# Mutating an antibody Fv against ClpS

The target is the ATP-dependent Clp protease adapter protein ClpS from an Acidobacteriota bacterium.

Target sequence: MVVLLNDDYTTMDFVIRVLETVFQKSPVEAYRVMMHVHVNGRGIAGVYPFEIAETKVDTVATMARDEGFPLKATIEES

Starting Fv, numbered sequentially along each chain: VH: EVQLQQSGAELVKPGASVKLSCTASGFLISRDIIHWVKQRPEQGLEWIGRILPHLGTTKYDPKFQGKATITADTSSNSAYLQLSSLTSEDTAVYYCSRSSKLYPFDYWGQGTLVTVSA VL: DIQMTQSPSSLSASLGGKVTITCKASQDIRFLVAWYQHKPGKGPRLLIHYASLLLPGIPSRFSGSGSGRDYSFSISNLEPEDIATYYCLQTWYGYTFGGGTKLEIK

This is the structural model for those sequences.
């Protein structure tokens, strides 16, 4: 599974955009996952085969770098 | 109390440069995002760009690439907007504004008028 | 680029009345719309974010709604302090302000 990590700088709006565009969440789901990450420090963005998960993590990293945000995603088993 | 205090009005000649300041009180700019926004006379608002002062990273609207340079100094809790090669199109009020994680542009400075006149 | 078309550009209304301002985006902006009140000599004031969520301390007579490309902002029970220019802002991709709506109370 791919997990988003909270940080002190990345805006709600950017996290929502990542969840909708990279992880295909609906607006309602994206808001819910964003708030979960904000409140709990981390949240599940989705569950995928490992190679797909790597591509999504790389895409998140590229998008965050382009915007200047420190947002990170990781891959965790389960 | 959260406040953003901007420097005073500027009267400058075409071709010159100007540097505007924005000083925060009631919060640390290193914890938030600082934006600059342009308002031309009798017109609306245009986003220029932003800085994350702790990280030093910036993002600009393409229309302001090469025109605007945003910097910050966390030790003085201040952000700056430098405008280069001034023309009459740069005559405007310039605002600094803060975004927190949840609220976009939630606090604004009072604005600084820049007038470019020959 | 996402364009934001705000209308009307100006309007006049009576105390105690209701007004509605609209913003239309050039593409789906997924509720990422904020609304601001701007009075002369001051910086804008954030009223609403995420299309409909009022900031703490903002009176409930202000409201927002919409989806997709079409968003609305309303003020009910108009008061003299509501004289201002109002702006929408999209934050889905980049930042685009609407052209503004100047509200006068007659």
């Amino acid at each position: 599974m791919v997990v988003l990590l909270n940080d002190d700088y990345t805006t709600m709006d950017f996290v929502i955009r990542v969840l909708e565009t990279v992880f295909q969440k609906s607006p309602v789901e994206a808001y819910r996952v964003m708030m979960h990450v904000h409140v709990n420090g981390r949240g599940i963005a989705g569950v995928y085969p490992f190679e797909i998960a790597e591509t999504k993590v790389d895409t998140v990293a590229t998008m965050a770098r382009d915007e200047g945000f420190p947002l990170k995603a990781t891959i965790e088993e389960s | 109390e959260v406040q953003l205090q901007q420097s005073g009005a500027e009267l400058v000649k075409p071709g010159a440069s100007v540097k505007l300041s924005c000083t925060a009180s009631g919060f640390l700019i290193s914890r938030d995002i600082i934006h600059w926004v342009k308002q031309r006379p009798e017109q609306g608002l245009e986003w220029i760009g932003r800085i994350l002062p702790h990280l030093g990273t910036t993002k600009y609207d393409p229309k302001f690439q090469g025109k605007a340079t945003i910097t910050a100094d966390t030790s003085s809790n201040s952000a700056y907007l430098q405008l280069s090669s001034l023309t009459s199109e740069d005559t405007a009020v310039y605002y600094c504004s803060r975004s927190s994680k949840l609220y976009p542009f939630d606090y604004w400075g009072q604005g600084t008028l820049v007038t470019v006149s020959a | 680029d996402i364009q934001m078309t705000q209308s009307p550009s100006s309007l006049s209304a009576s105390l105690g009345g209701k007004v509605t301002i609209t913003c239309k985006a050039s593409q789906d902006i997924r509720f990422l719309v904020a609304w601001y009140q701007h009075k002369p000599g001051k910086g804008p004031r954030l009223l609403i974010h995420y299309a409909s969520l009022l900031l703490p301390g903002i009176p409930s007579r202000f409201s927002g709604s919409g989806s997709g490309r079409d968003y609305s902002f309303s003020i009910s029970n108009l008061e003299p302090e509501d004289i201002a220019t109002y702006y929408c802002l999209q934050t889905w991709y980049g930042y685009t302000f609407g052209g503004g709506t100047k509200l006068e109370i007659k």

All structures and effects on binding described here come from prediction, not laboratory measurement.

## Trial 1: heavy-chain Lys59His and Lys101Met, light-chain Arg30Lys

Lys59 hydrogen-bonds to the target's Asp66 backbone, Lys101 to its Asn6 and Asp7 backbone, and Arg30 forms a salt bridge with its Glu20. With these mutations, the binder likely ranks below the starting design, which remains the template.

His59 preserves its hydrogen bond, but Met101 cannot replace the lysine's amino group, and Lys30 touches Glu20 without bridging. Either polar loss could contribute.

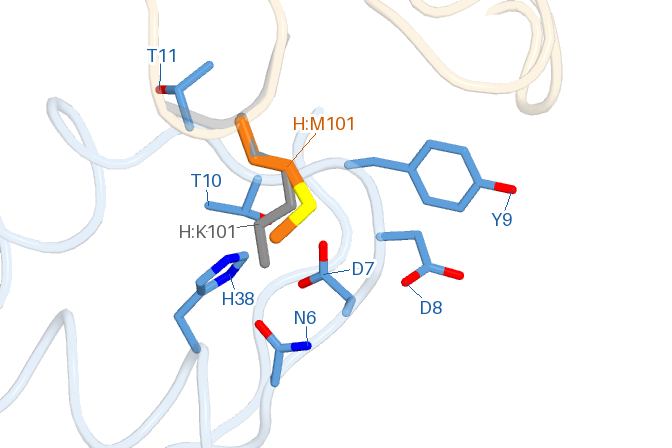
Heavy-chain Lys101Met near target Asn6, Asp7 and His38, with the old side chain gray, the new orange and target residues blue. Dashes in these pictures mark polar contacts in a single prediction; only those that persist from model to model count as bonds in the text.

## Trial 2: heavy-chain Ser30Met, Lys59Gly and Lys101Phe

Ser30 grazes target Tyr9, while the lysines bond to the target's Asp66, Asn6 and Asp7. Once these mutations are introduced, predicted binding weakens, and the template stays.

Met30 remains peripheral and Gly59 loses steady contact. Phe101 lies against target Thr11, Met12, Met34 and His38, but these contacts apparently cannot repay the lost hydrogen bonds.

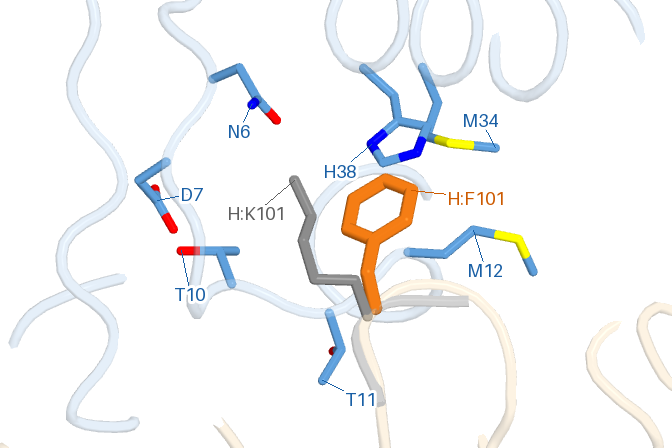
Heavy-chain Lys101Phe among target Asn6, Asp7, Met12, Met34 and His38.

## Trial 3: light-chain Arg30Pro and Leu32Phe

Arg30 in CDR-L1 pairs with target Glu20, and Leu32 rests against target Asp13 and Ile16. In predicted binding, the advantage goes to the template, which is kept.

Pro30 offers Glu20 no polar partner. Phe32 additionally reaches target Arg17, but light-chain Thr91 loses its packing with Asp13, and heavy-chain Leu102 with target His38. Crowding by the ring or the missing salt bridge may be responsible.

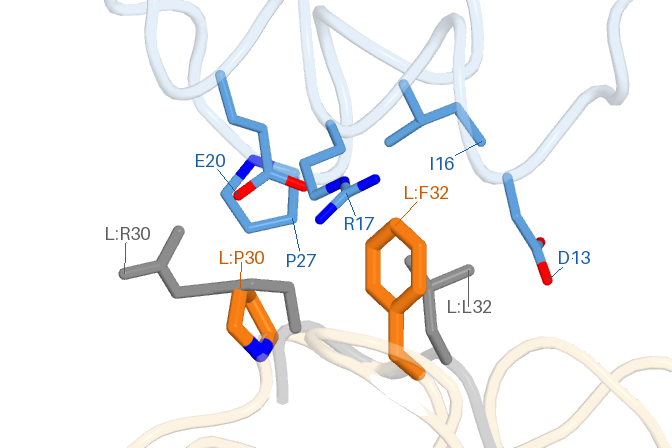
Light-chain Leu32Phe and Arg30Pro beside target Asp13, Ile16, Arg17 and Glu20.

## Trial 4: light-chain Tyr50Ile and Tyr93Ser

Tyr50 contacts target Met12, Ile16 and Tyr31 and hydrogen-bonds to the Pro27 backbone, while Tyr93 leans on target Arg17. Of template and variant, neither is predicted to bind better, so the template stands.

Ile50 retains only Met12 and Tyr31, and Ser93 hardly reaches Arg17. Both tyrosines seem less important than their contacts suggest.

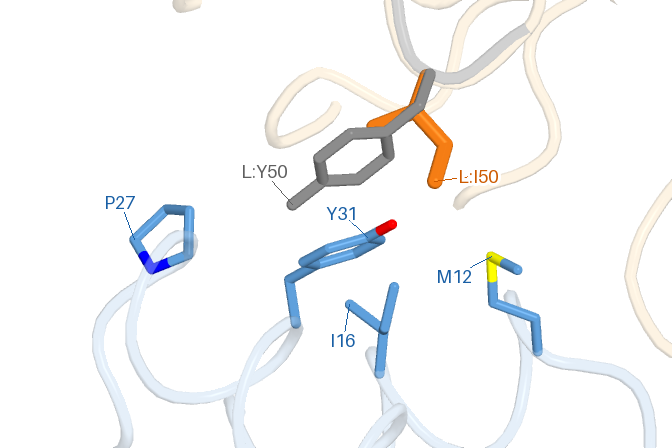
Light-chain Tyr50Ile with target Met12, Ile16, Pro27 and Tyr31.

## Trial 5: heavy-chain Thr57Leu and Lys59Phe

These CDR-H2 residues hydrogen-bond to the target backbone at Gly68 and Asp66, respectively. With both mutations, the binder likely ranks alongside the template, which is retained.

Both bonds vanish, as does the salt bridge from heavy-chain Arg50 to target Glu67. Heavy-chain Leu52 and Leu55 gain contact with target Tyr9, perhaps compensating.

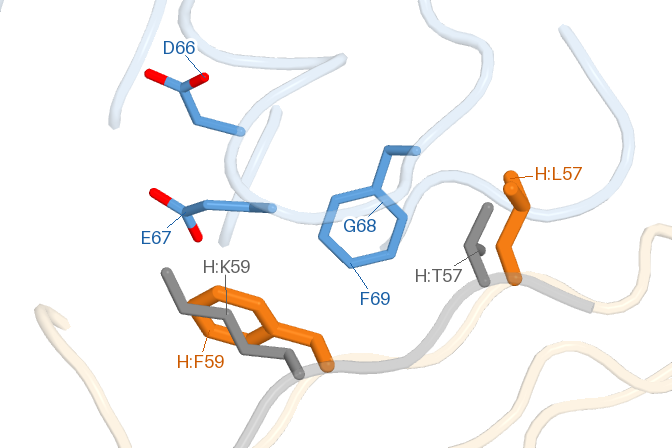
Heavy-chain Lys59Phe and Thr57Leu along target Asp66, Glu67 and Gly68.

## Trial 6: heavy-chain Arg31Gln

Arg31 in CDR-H1 only brushes target Asp8 and Tyr9. Once glutamine is introduced, modelled binding is neither tighter nor weaker, and the mutation is dropped.

Gln31 is equally marginal, suggesting that the charge does little here despite the nearby aspartate.

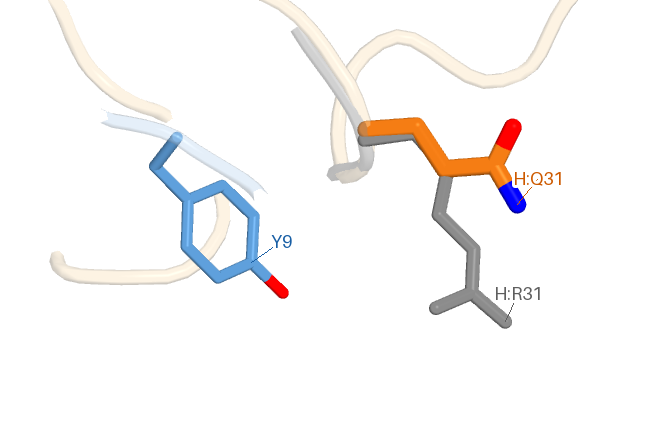
Heavy-chain Arg31Gln near target Tyr9.

## Trial 7: light-chain Phe31Trp

Phe31 in CDR-L1 sits against target Pro27. Set against the template, the variant has the advantage in predicted binding and becomes the new template.

Trp31 spans target Pro27 and Val28, and its larger ring probably buries more of this nonpolar patch. Light-chain Tyr50 also gains packing with Pro27 and a hydrogen bond to target Glu20, although heavy-chain Thr57 and Leu102 lose some contact.

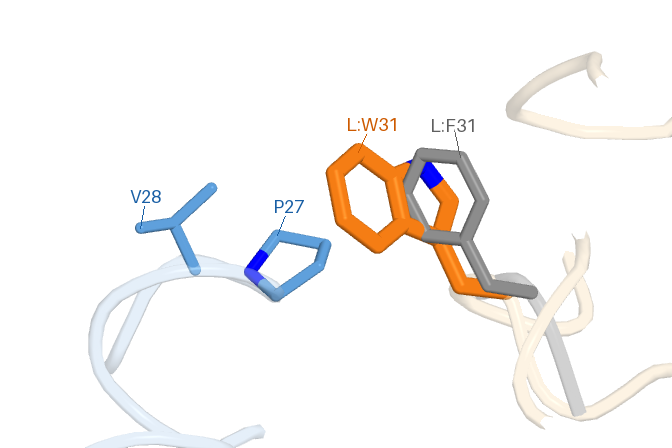
Light-chain Phe31Trp against target Pro27 and Val28.

## Trial 8: heavy-chain Leu55Phe and Thr57Arg

In the current template, both residues merely skim target Gly68. Of the two designs, the better predicted binder is the variant, which takes over as template.

Phe55 meets target Tyr9 and Pro70, rings well suited to an aromatic partner. Arg57 lies along Gly68 and hydrogen-bonds to its backbone, while light-chain Tyr50 loses its Glu20 bond. Firmer CDR-H2 contact plausibly explains the gain, but neither mutation is tested alone.

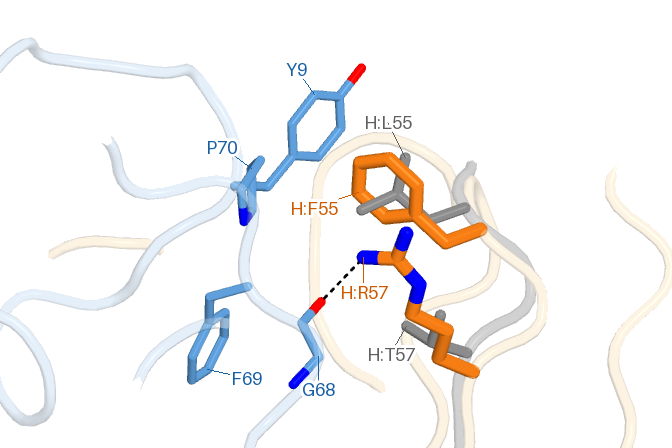
Heavy-chain Leu55Phe and Thr57Arg beside target Tyr9, Gly68 and Pro70.

## Trial 9: heavy-chain Phe105Met, light-chain Trp31Tyr and Thr91Ser

Phe105 has no steady target contact, Trp31 covers target Pro27 and Val28, and Thr91 both touches and hydrogen-bonds to target Asp13. With these mutations, the binder likely ranks below the template, which stays.

The new light-chain tyrosine misses Val28, and Ser91 keeps the bond but not the packing. Lost Val28 coverage fits trial 7, though Ser91 or an indirect effect of Met105 could also matter.

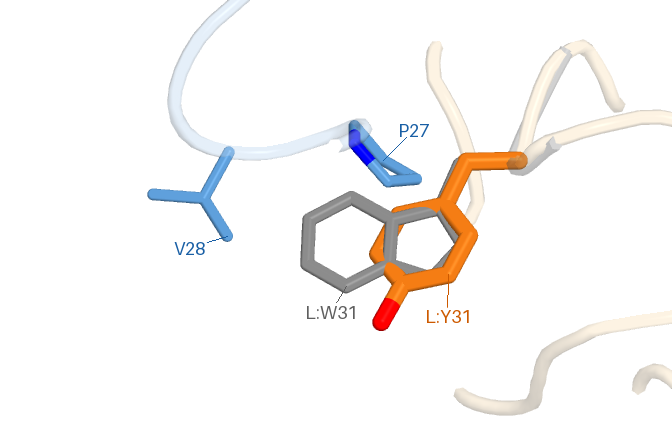
Light-chain Trp31Tyr beside target Pro27 and Val28.

## Trial 10: heavy-chain Leu102Phe, light-chain Arg30Ser and Tyr95Pro

Leu102 in CDR-H3 touches target His38, Arg30 pairs with target Glu20, and Tyr95 makes no lasting contact. Once these mutations are introduced, predicted affinity is about the same, and the template is unchanged.

Phe102 extends to target Met12, Met34 and Met35, Ser30 hydrogen-bonds to Glu20, and heavy-chain Lys101 gains a bond to His38. Losing the salt bridge, or a proline-induced constraint on CDR-L3, may offset these gains.

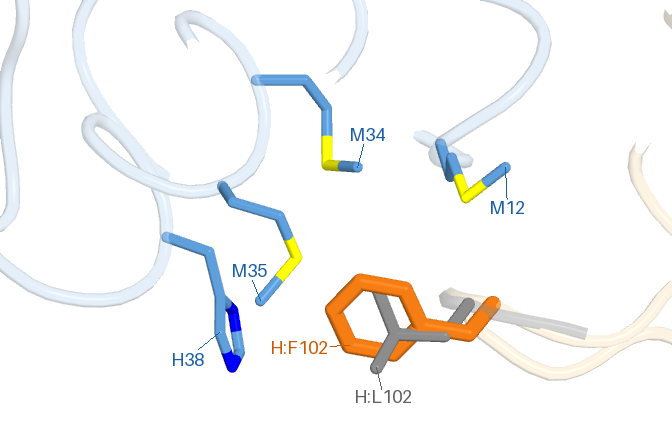
Heavy-chain Leu102Phe among target Met12, Met34, Met35 and His38.

## Trial 11: heavy-chain Leu102Phe, light-chain Arg30Ser and Leu53Ser

Leu102 and Arg30 again start against target His38 and Glu20, while Leu53 in CDR-L2 contacts target Tyr31. In predicted binding, the advantage goes to the variant, now the template.

Phe102, Ser30 and heavy-chain Lys101 repeat their new contacts from trial 10, with flexible methionines plausibly accommodating the ring. Ser53 leaves the interface, and light-chain Tyr50 releases target Pro27. The contacts do not explain the difference from trial 10: keeping light-chain Tyr95 or shortening Leu53 could each matter.

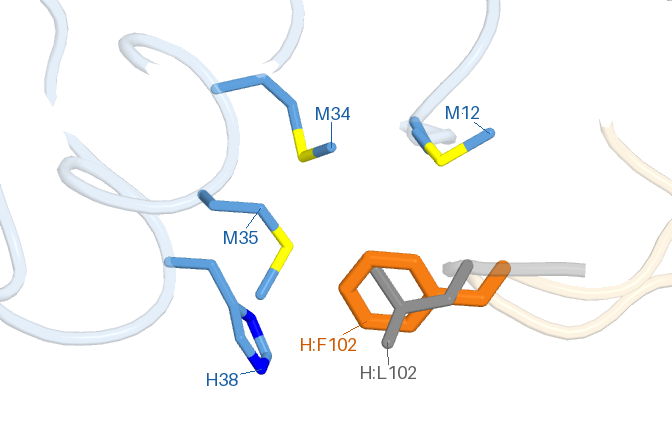
Heavy-chain Leu102Phe with target Met12, Met34, Met35 and His38.

## Trial 12: light-chain Tyr50Arg

Tyr50 now rests on target Met12, Ile16 and Tyr31. Neither template nor variant is the better predicted binder, so tyrosine is kept.

Arg50 retains only Tyr31. As in trial 4, this position appears tolerant of lost contacts.

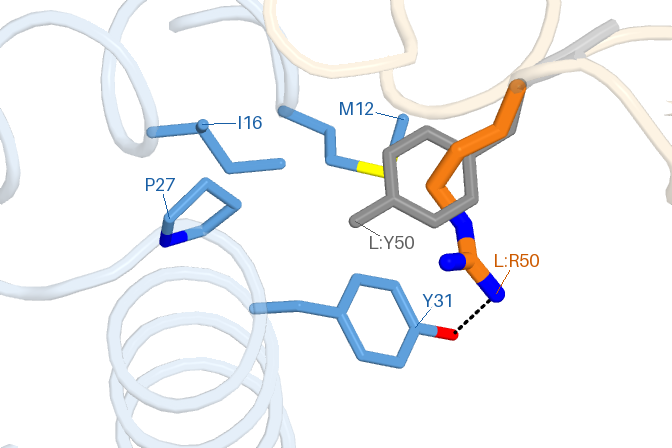
Light-chain Tyr50Arg near target Met12, Ile16 and Tyr31.

## Trial 13: heavy-chain Leu52Ile and Phe55Val, light-chain Tyr50Leu

Leu52 touches the target's Phe69, Phe55 its Tyr9 and Pro70, and Tyr50 its Met12, Ile16 and Tyr31. With these mutations, the binder likely ranks below the template, which is retained.

Ile52 adds target Gly68 and Leu50 gives up Ile16, while Val55 loses both ring partners. Given the tolerance at light-chain position 50, the short valine is the likeliest cause.

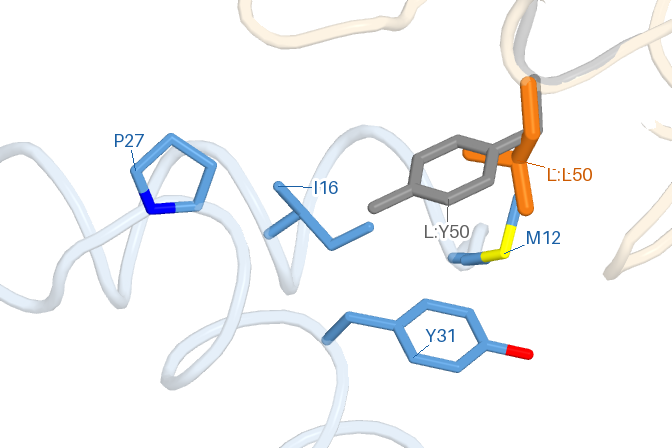
Light-chain Tyr50Leu near target Met12, Ile16 and Tyr31.

## Trial 14: heavy-chain Ser30Leu and Lys59Arg

Ser30 lies at the fringe of target Tyr9, while Lys59 bonds to the target's Asp66 backbone and touches Glu67. Once both are replaced, expected binding is neither tighter nor weaker, and the template stands.

Leu30 stays peripheral. Arg59 keeps the bond and adds packing with Asp66, apparently doing much the same job as lysine.

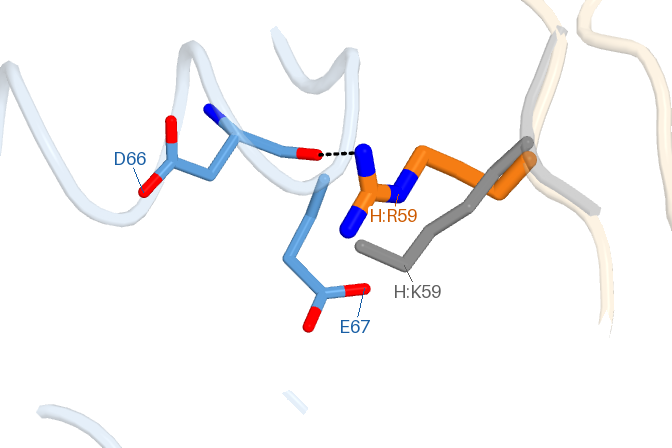
Heavy-chain Lys59Arg beside target Asp66 and Glu67.

## Trial 15: heavy-chain Ile33Tyr, light-chain Ser30Thr and Tyr50Lys

Ile33 contacts the target's Phe69, Ser30 bonds to its Glu20, and Tyr50 meets its Met12, Ile16 and Tyr31. The predicted advantage lies with the template, which is kept.

Thr30 preserves the Glu20 bond, but Lys50 nearly leaves the interface. Tyr33 hydrogen-bonds to the target's Tyr9 backbone, while heavy-chain Leu52 loses Phe69 and heavy-chain Lys101 loses target His38. The bulky tyrosine may displace its neighbors, though its effect is not isolated.

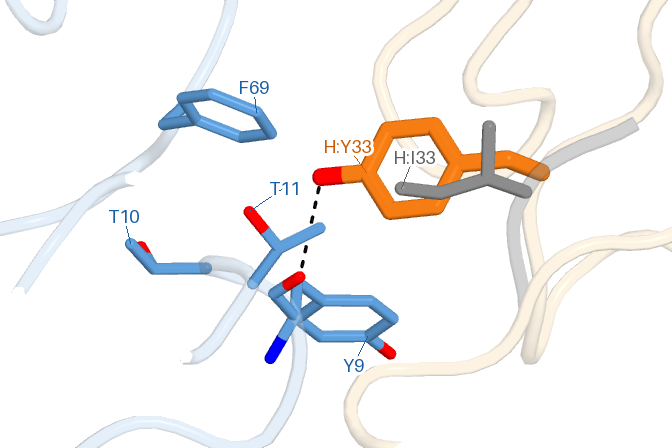
Heavy-chain Ile33Tyr near target Tyr9, Thr10, Thr11 and Phe69.

## The resulting design

The best design comes from trial 11 and is predicted to bind far better than the start, with a confidently modelled interface. It carries heavy-chain Leu55Phe, Thr57Arg and Leu102Phe, and light-chain Arg30Ser, Phe31Trp and Leu53Ser.

Its sequence: VH: EVQLQQSGAELVKPGASVKLSCTASGFLISRDIIHWVKQRPEQGLEWIGRILPHFGRTKYDPKFQGKATITADTSSNSAYLQLSSLTSEDTAVYYCSRSSKFYPFDYWGQGTLVTVSA VL: DIQMTQSPSSLSASLGGKVTITCKASQDISWLVAWYQHKPGKGPRLLIHYASSLLPGIPSRFSGSGSGRDYSFSISNLEPEDIATYYCLQTWYGYTFGGGTKLEIK

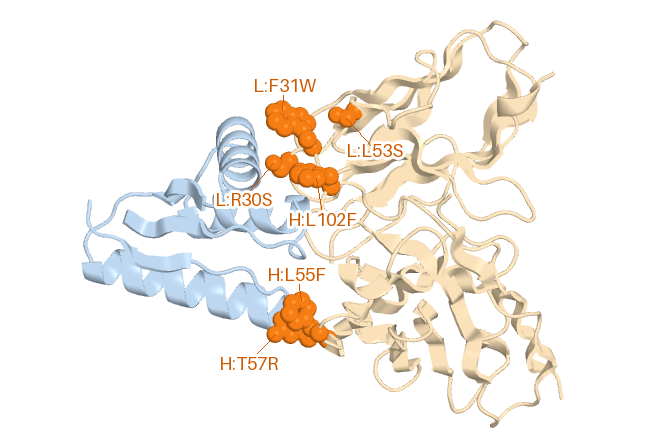
The final complex, with the target pale blue, the binder pale orange and side chains that differ from the start as orange spheres.

## What ClpS wants from a binder

The predictions favor aromatic coverage of nonpolar target patches. The clearest case is light-chain Trp31 on Pro27 and Val28. Heavy-chain Phe55 on Tyr9 and Pro70, and Phe102 among Met12, Met34, Met35 and His38, have support only in combination with other mutations.

They also favor keeping polar partners: heavy-chain Lys101 for target Asn6, Asp7 and His38, heavy-chain Arg57 for the Gly68 backbone, and light-chain Thr91 for Asp13. Serine at light-chain position 30 appears sufficient for target Glu20. Heavy-chain Arg50 on target Glu67 and light-chain Trp92 on target Arg17, Glu20 and Thr21 remain in the interface but are untested.

Light-chain position 50 and heavy-chain positions 31 and 59 tolerate some substitutions without predicted gain. The changes to avoid, each judged from combined mutations, are nonpolar replacements for heavy-chain Lys101, smaller side chains at heavy-chain 55 or light-chain 31, and bulky rings at light-chain 32 or heavy-chain 33.